# A nanobody against a Variovorax monooxygenase

## The starting design

The starting design was a 118-residue nanobody (VHH) modelled against an antibiotic biosynthesis monooxygenase from Variovorax. All structures and binding outcomes here are computed predictions, with no affinity measurements behind them.

Target: MIAVLGHIEVDPRAAERLRQLGMVLECATRAEPGCRHYAIGFDAQVAGRAWLSELWDDDGALQAHFETPHMKEFRACLAALPGLAVDATRYRVEAGEVLVRRGHRT

Starting nanobody: EVQLVESGGGLVQPGGSLRLSCTASGMIDYGSAMGWYRQAPGNQRELAATIASDGITIYADSVKGRFTISRDKNTVYLQMNSLKPEDTAVYYCHLRVVGLFWPLYDYWGQGTQVTVSS

Backbone model:
Amino acid sequence: MIAVLGHIEVDPRAAERLRQLGMVLECATRAEPGCRHYAIGFDAQVAGRAWLSELWDDDGALQAHFETPHMKEFRACLAALPGLAVDATRYRVEAGEVLVRRGHRT
Amino acid sequence: EVQLVESGGGLVQPGGSLRLSCTASGMIDYGSAMGWYRQAPGNQRELAATIASDGITIYADSVKGRFTISRDKNTVYLQMNSLKPEDTAVYYCHLRVVGLFWPLYDYWGQGTQVTVSS
């Protein structure tokens, strides 16, 4: 399994556009083969900071994700945003264990 | 190697106009934006205008309605109208590329002086 953790930062005046771009990207990415988890969360205190939380079956699934039309479009729109910074780290994970599960369905 | 070649700066009277141009050499494909940043003496470099490869534009509030950015492939233009003394700065061409696996590449021109003086 491959985990990706990181963040995207933009100037606060571009935060709403980042949010809108992120919503479109989340929807398309969650439908990809080998996507186990994909979320873009926004920092509660820092406008223009978005957190990346991703889990993929393997490196092949993650590589295919970067080559999708929706990722190409996201990068094209993102490049114009002022103050853009991206930090992301890939983690090779052999296994995961559920610490707690709270819900009616699994 | 990516290189940026700027032109079009100079001295103008208040209310005057200038047109800046910048050409990027090299392979610039999808996921890029070109634009202009400016730096007045004693200040930090700030955005003036940027345009993505899909034509979406962003302007600083201080230049909206007076500056127009446009792009033809790898050449970006900044039409600066109704110039004010506070527009006096060095204007830097900027290219941002978002690579396939998220590396950001920033390229800067040498800067061109714009002076608005009565």
């Amino acid at each position: 399994m491959i985990a990706v953790l990181g963040h995207i930062e933009v100037d606060p005046r571009a935060a709403e556009r980042l949010r809108q771009l992120g919503m479109v990207l989340e929807c398309a990415t969650r439908a990809e083969p080998g996507c186990r988890h994909y979320a873009i969360g926004f920092d509660a205190q820092v406008a223009g900071r978005a957190w990346l939380s991703e889990l993929w079956d393997d490196d092949g699934a993650l590589q295919a994700h970067f080559e999708t039309p929706h990722m190409k479009e996201f990068r094209a729109c993102l490049a114009a945003l002022p103050g853009l910074a991206v930090d992301a780290t890939r983690y090779r994970v052999e296994a995961g264990e559920v610490l707690v599960r709270r819900g009616h369905r699994t | 190697e990516v290189q940026l070649v700027e032109s079009g700066g100079g001295l103008v009277q208040p209310g005057g106009s200038l047109r800046l141009s910048c050409t990027a050499s090299g392979m610039i494909d999808y996921g890029s934006a070109m634009g202009w940043y400016r730096q007045a003496p004693g200040n930090q470099r700030e955005l003036a205008a940027t345009i993505a490869s899909d034509g979406i534009t962003i302007y600083a509030d201080s230049v909206k309605g007076r500056f127009t950015i446009s792009r033809d492939k790898n050449t970006v233009y900044l039409q600066m109208n109704s110039l004010k003394p506070e527009d006096t700065a060095v204007y830097y061409c900027h290219l941002r590329v978002v690579g396939l696996f998220w590396p950001l590449y920033d390229y800067w021109g040498q800067g061109t002086q714009v002076t608005v003086s009565s």

Residues are numbered sequentially along each chain, without an antibody numbering scheme.

The nanobody's CDR3 loop laid Val98, Leu100, Phe101, Trp102 and Leu104 across a largely hydrophobic target surface, running from the helical Phe66, Met71, Phe74 and Leu78 to the strand residues Ala85 and Val86. Its Ala33, Leu47, Thr50, Ile58 and Arg96 covered the target's helix end at Ala79 and Ala80 and the loop that follows. In CDR2, Ile56 rested on target Arg17, and Asp54 lay near the like-charged target Glu73.

Each variant added one mutation to the current lead, initially this design, and was compared with it.

## R96E

The R96E variant's predicted affinity for the target decreased. Arg96, in CDR3, had packed against target Ala79 and Leu84, whereas the glutamate variant could not be placed reliably. Glutamate is shorter and oppositely charged, and probably suited these nonpolar neighbours less than arginine's long aliphatic stem.

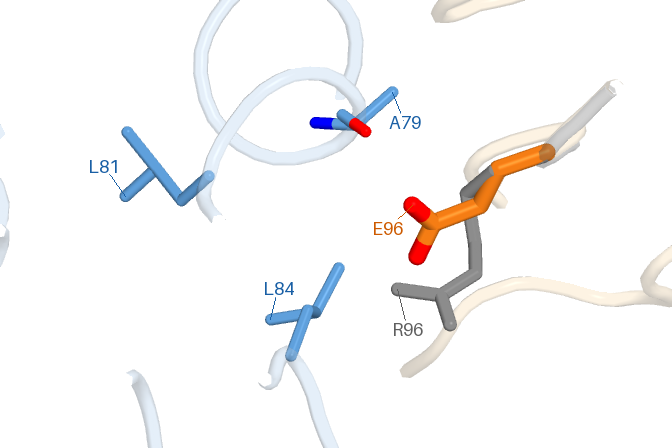
R96E laid onto the earlier pose near target Ala79, Leu81 and Leu84, with the old side chain gray, the new one orange and target residues blue. Throughout, dashed lines are the polar contacts of just the one model drawn; the text goes by what most predictions agree on, which may be fewer bonds.

## Y30D

Due to Y30D, the modelled interaction was greatly reinforced, and this variant became the current lead. Neither tyrosine nor aspartate at this CDR1 position held a steady target contact. Elsewhere, the binder's Leu100 gained packing on target Glu67, while its Arg96 lost Leu84. These shifts do not readily explain so large a gain.

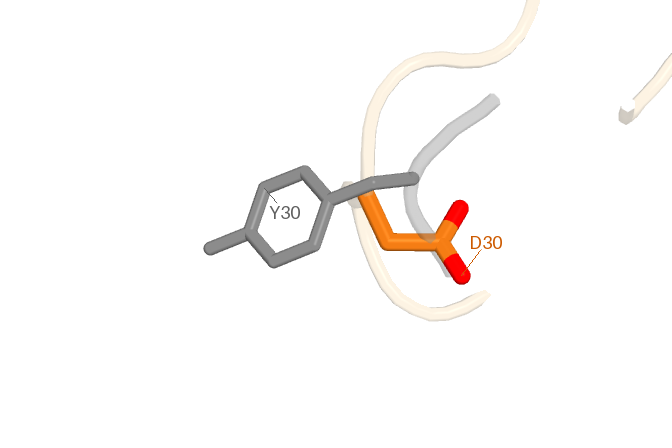
Y30D, with no target residue close enough to be drawn.

## A52P

The predicted consequence of A52P was weakened binding. Ala52, in CDR2, had only grazed target Ala76, Cys77 and Ala80. Proline packed on Ala80, as the binder's Ile58 now did too. However, binder Asp54 lost the lead's salt bridge to target Arg17 and its packing on Cys77, and binder Trp102 lost Arg75. The rigid ring may have reshaped CDR2.

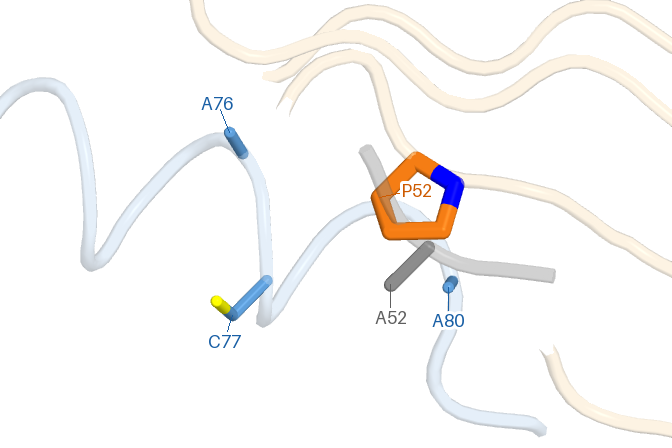
A52P beside target Ala76, Cys77 and Ala80.

## T50I

The T50I variant's computed affinity decreased sharply. Thr50, in CDR2, had sat against target Ala80, and with isoleucine no dependable binding arrangement emerged. Although a hydrophobic residue seems a natural partner for alanine, the extra bulk may not have fitted, or the hydroxyl may have been needed.

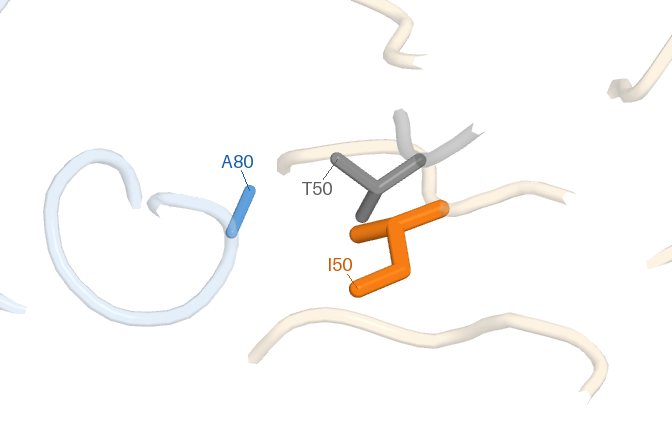
T50I beside target Ala80.

## S53Y

With S53Y, the predicted interaction was essentially undisturbed, and the lead was retained. Ser53, in CDR2, had brushed target Ala76 and Cys77, while tyrosine packed on Glu73 and Ala76. There was apparently room for a ring, but added contact did not amount to a better design.

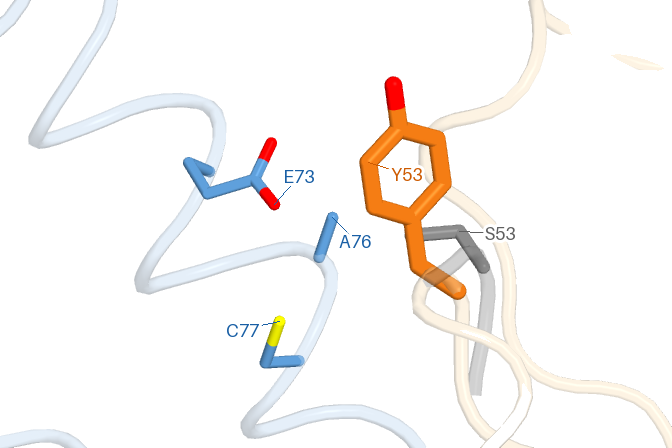
S53Y beside target Glu73, Ala76 and Cys77.

## W102I

The modelled consequence of W102I was severely weakened binding. Trp102, in CDR3, had nestled among target Met71, Phe74, Arg75, Leu78 and Val86. The isoleucine variant found no convincing fit. A short, branched side chain presumably could not span this pocket as a flat aromatic ring did.

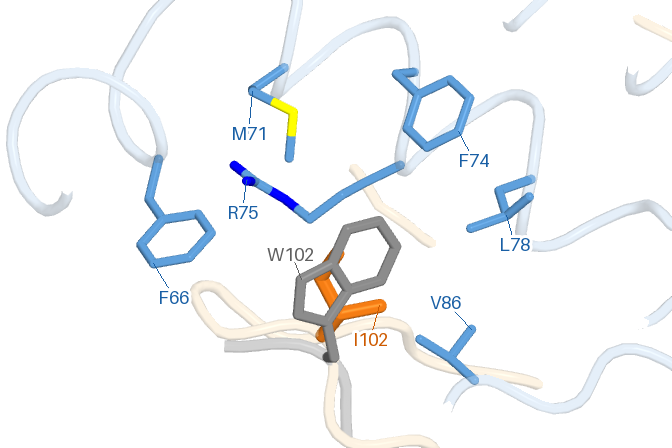
W102I amid target Phe66, Met71, Phe74, Arg75, Leu78 and Val86.

## G99D

The G99D variant's expected affinity fell steeply. Gly99, in CDR3, had made only glancing contact with target Arg75, and aspartate left the pose uncertain. An acid near an arginine looks attractive, but glycine permits backbone angles and close approaches that other residues resist, and the loop may have depended on these.

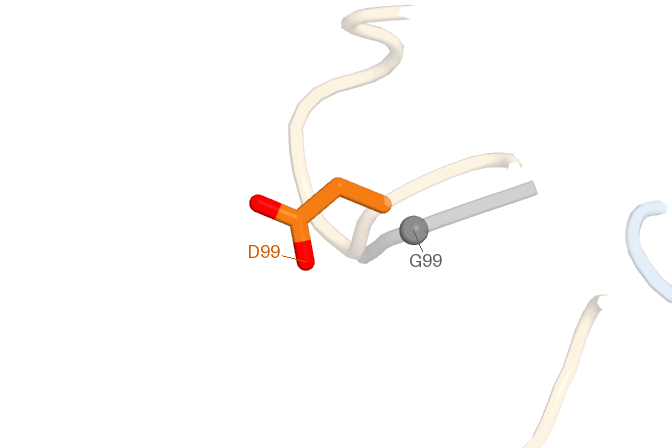
G99D, with no target residue near enough to appear.

## W102Y

Due to W102Y, the predicted interaction was reinforced, making this variant the current lead, with Y30D carried along. Tyrosine kept tryptophan's packing on target Met71, Phe74, Leu78 and Val86, and traded Arg75 for Phe66. Given the isoleucine result, the pocket seemed to prefer an aromatic ring, with the smaller one perhaps seating more comfortably.

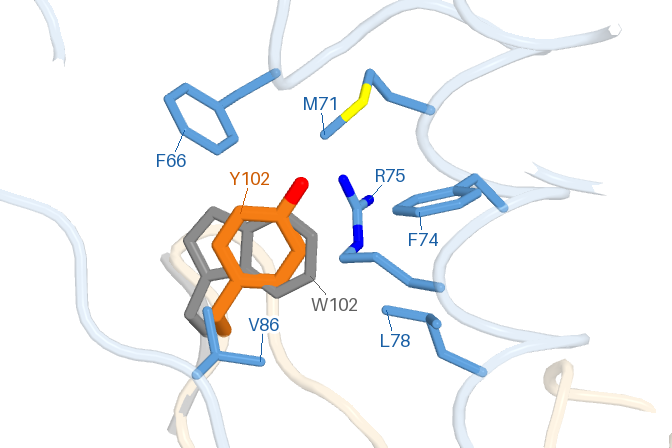
W102Y amid target Phe66, Met71, Phe74, Arg75, Leu78 and Val86.

## I56T

The computed consequence of I56T was weakened binding. Ile56, in CDR2, had packed on target Arg17, whereas threonine hydrogen-bonded to it. A hydrogen bond must compete with water, and here it was probably worth less than the nonpolar packing it replaced.

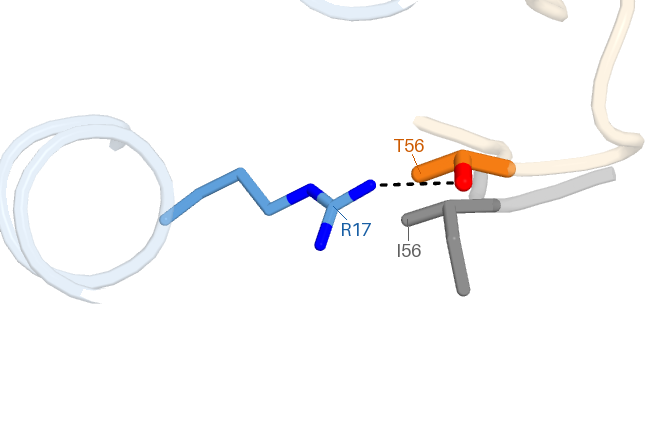
I56T beside target Arg17.

## F101I

The F101I variant's predicted affinity decreased. Phe101, in CDR3, had lain across target Gln63 and Phe66, but isoleucine reached only Phe66. Hydrophobicity alone seemed insufficient without the ring's reach along this helix.

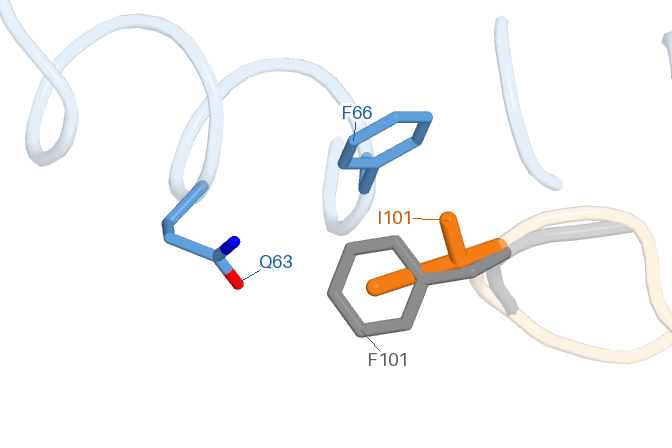
F101I beside target Gln63 and Phe66.

## F101N

Due to F101N, the modelled interaction was undermined. Asparagine likewise kept target Phe66 and gave up Gln63. Since polar and nonpolar replacements lost the same contact, phenylalanine's size and shape were probably what mattered.

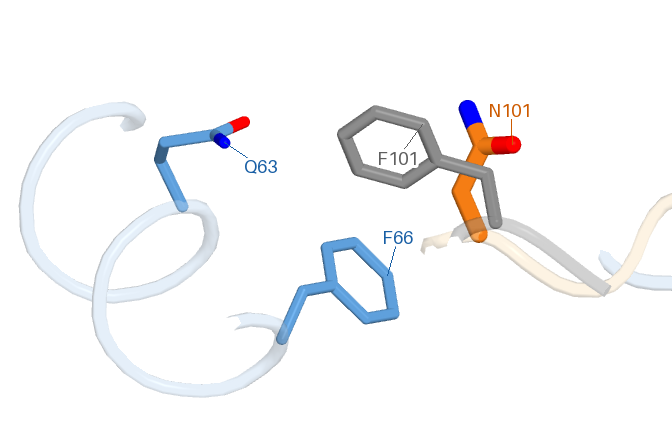
F101N beside target Gln63 and Phe66.

## S53G

The expected consequence of S53G was weakened binding. Serine's light touch on target Ala76 disappeared, and the binder's Leu100 lost target Glu67. As tyrosine had been tolerated here, the cost may have come from glycine making CDR2 too flexible.

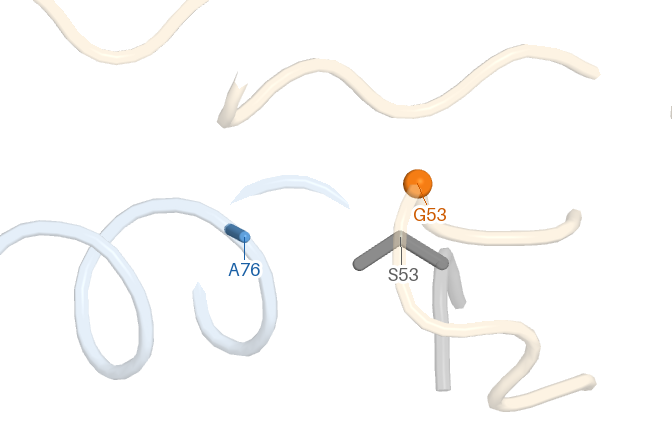
S53G near target Ala76.

## P103E

The P103E variant's predicted affinity increased, and it became the current lead, retaining Y30D and W102Y. Neither proline nor glutamate at this CDR3 position engaged the target steadily, so the contacts leave the gain unexplained. Altered charge or a freer backbone beside the binder's Tyr102 are possibilities.

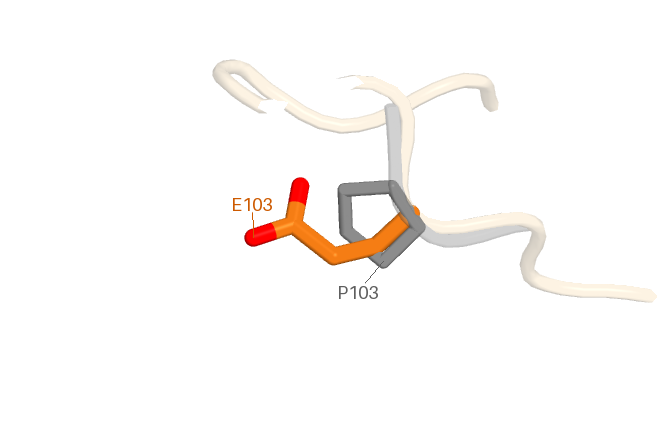
P103E, with no target residue close enough to be shown.

## R96W

Due to R96W, the computed interaction was badly undermined. Arginine in the lead packed on target Ala79 and Leu84, while the tryptophan variant had no trustworthy pose. The broad, rigid indole probably could not fit where a slender, flexible chain had lain.

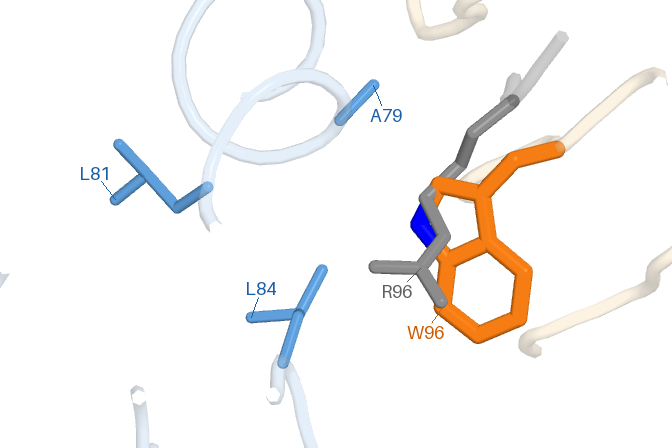
R96W beside target Ala79, Leu81 and Leu84.

## Y102W

The predicted consequence of Y102W was weakened binding. Restoring tryptophan kept target Met71, Phe74, Leu78 and Val86 and added Ile8, but surrendered Phe66 and Arg75. The larger ring appeared to sit differently, and the preference for tyrosine held with Glu103 present in the binder.

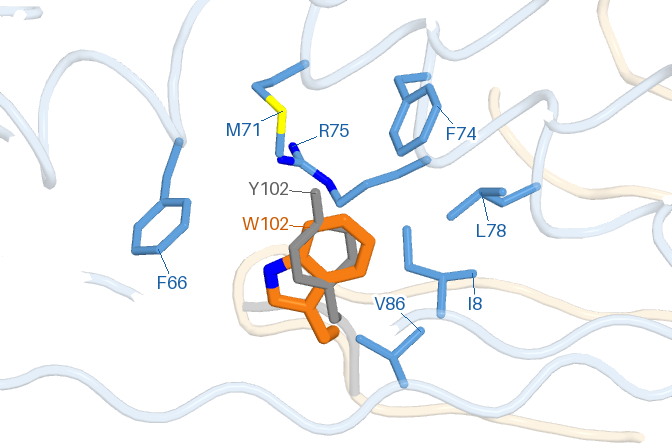
Y102W amid target Ile8, Phe66, Met71, Phe74, Arg75, Leu78 and Val86.

## R96F

The R96F variant's modelled affinity decreased greatly. Phenylalanine preserved arginine's packing on target Ala79 and Leu84, and binder Ala52 gained Ala80. However, binder Ala33 and Thr50 lost Ala80, and framework Leu47 lost target Pro82. The ring may have wedged the neighbouring surfaces apart. Together with the glutamate and tryptophan results, this suggested a need for arginine's length and flexibility, and possibly its charge.

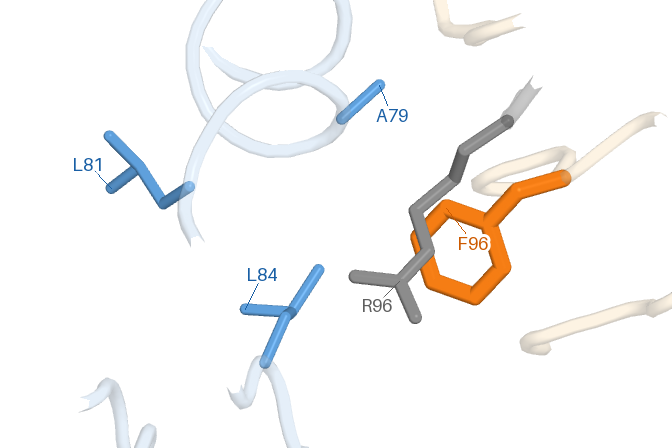
R96F beside target Ala79, Leu81 and Leu84.

## The final design

The best design combined Y30D, W102Y and P103E. It was predicted to bind far better than the start, with a confidently modelled interface.

Final nanobody: EVQLVESGGGLVQPGGSLRLSCTASGMIDDGSAMGWYRQAPGNQRELAATIASDGITIYADSVKGRFTISRDKNTVYLQMNSLKPEDTAVYYCHLRVVGLFYELYDYWGQGTQVTVSS

In this model, binder Asp30 formed a salt bridge with target Lys72, a possible reason for its benefit, though not one seen when Y30D was introduced. Binder Asp54 paired with target Arg17, and the Gly99 backbone hydrogen-bonded to target Arg75.

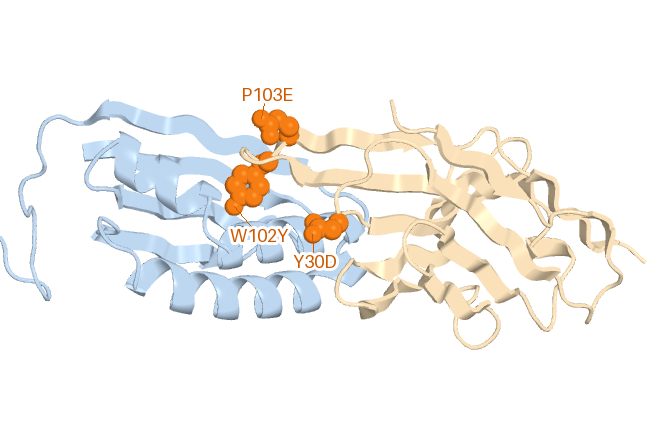
The final complex, with the target pale blue, the binder pale orange and the side chains that differ from the start as orange spheres.

## What this target wants

The predictions favored aromatic side chains in CDR3: tyrosine at 102 for the pocket lined by target Phe66, Met71, Phe74, Leu78 and Val86, and phenylalanine at 101 across target Gln63 and Phe66. Around target Ala79 and Ala80, they favored a close fit from the binder's flexible Arg96 and small Thr50 and Ala52. Target Arg17 was best met by nonpolar Ile56, with Asp54 alongside. Outside the packed core, acidic residues were preferred at binder positions 30 and 103, for less certain reasons.

In the binder, the predictions argued against rings or glutamate at 96, isoleucine at 50, proline at 52, glycine at 53, threonine at 56, aspartate in place of Gly99, and nonaromatic residues at 101 or 102.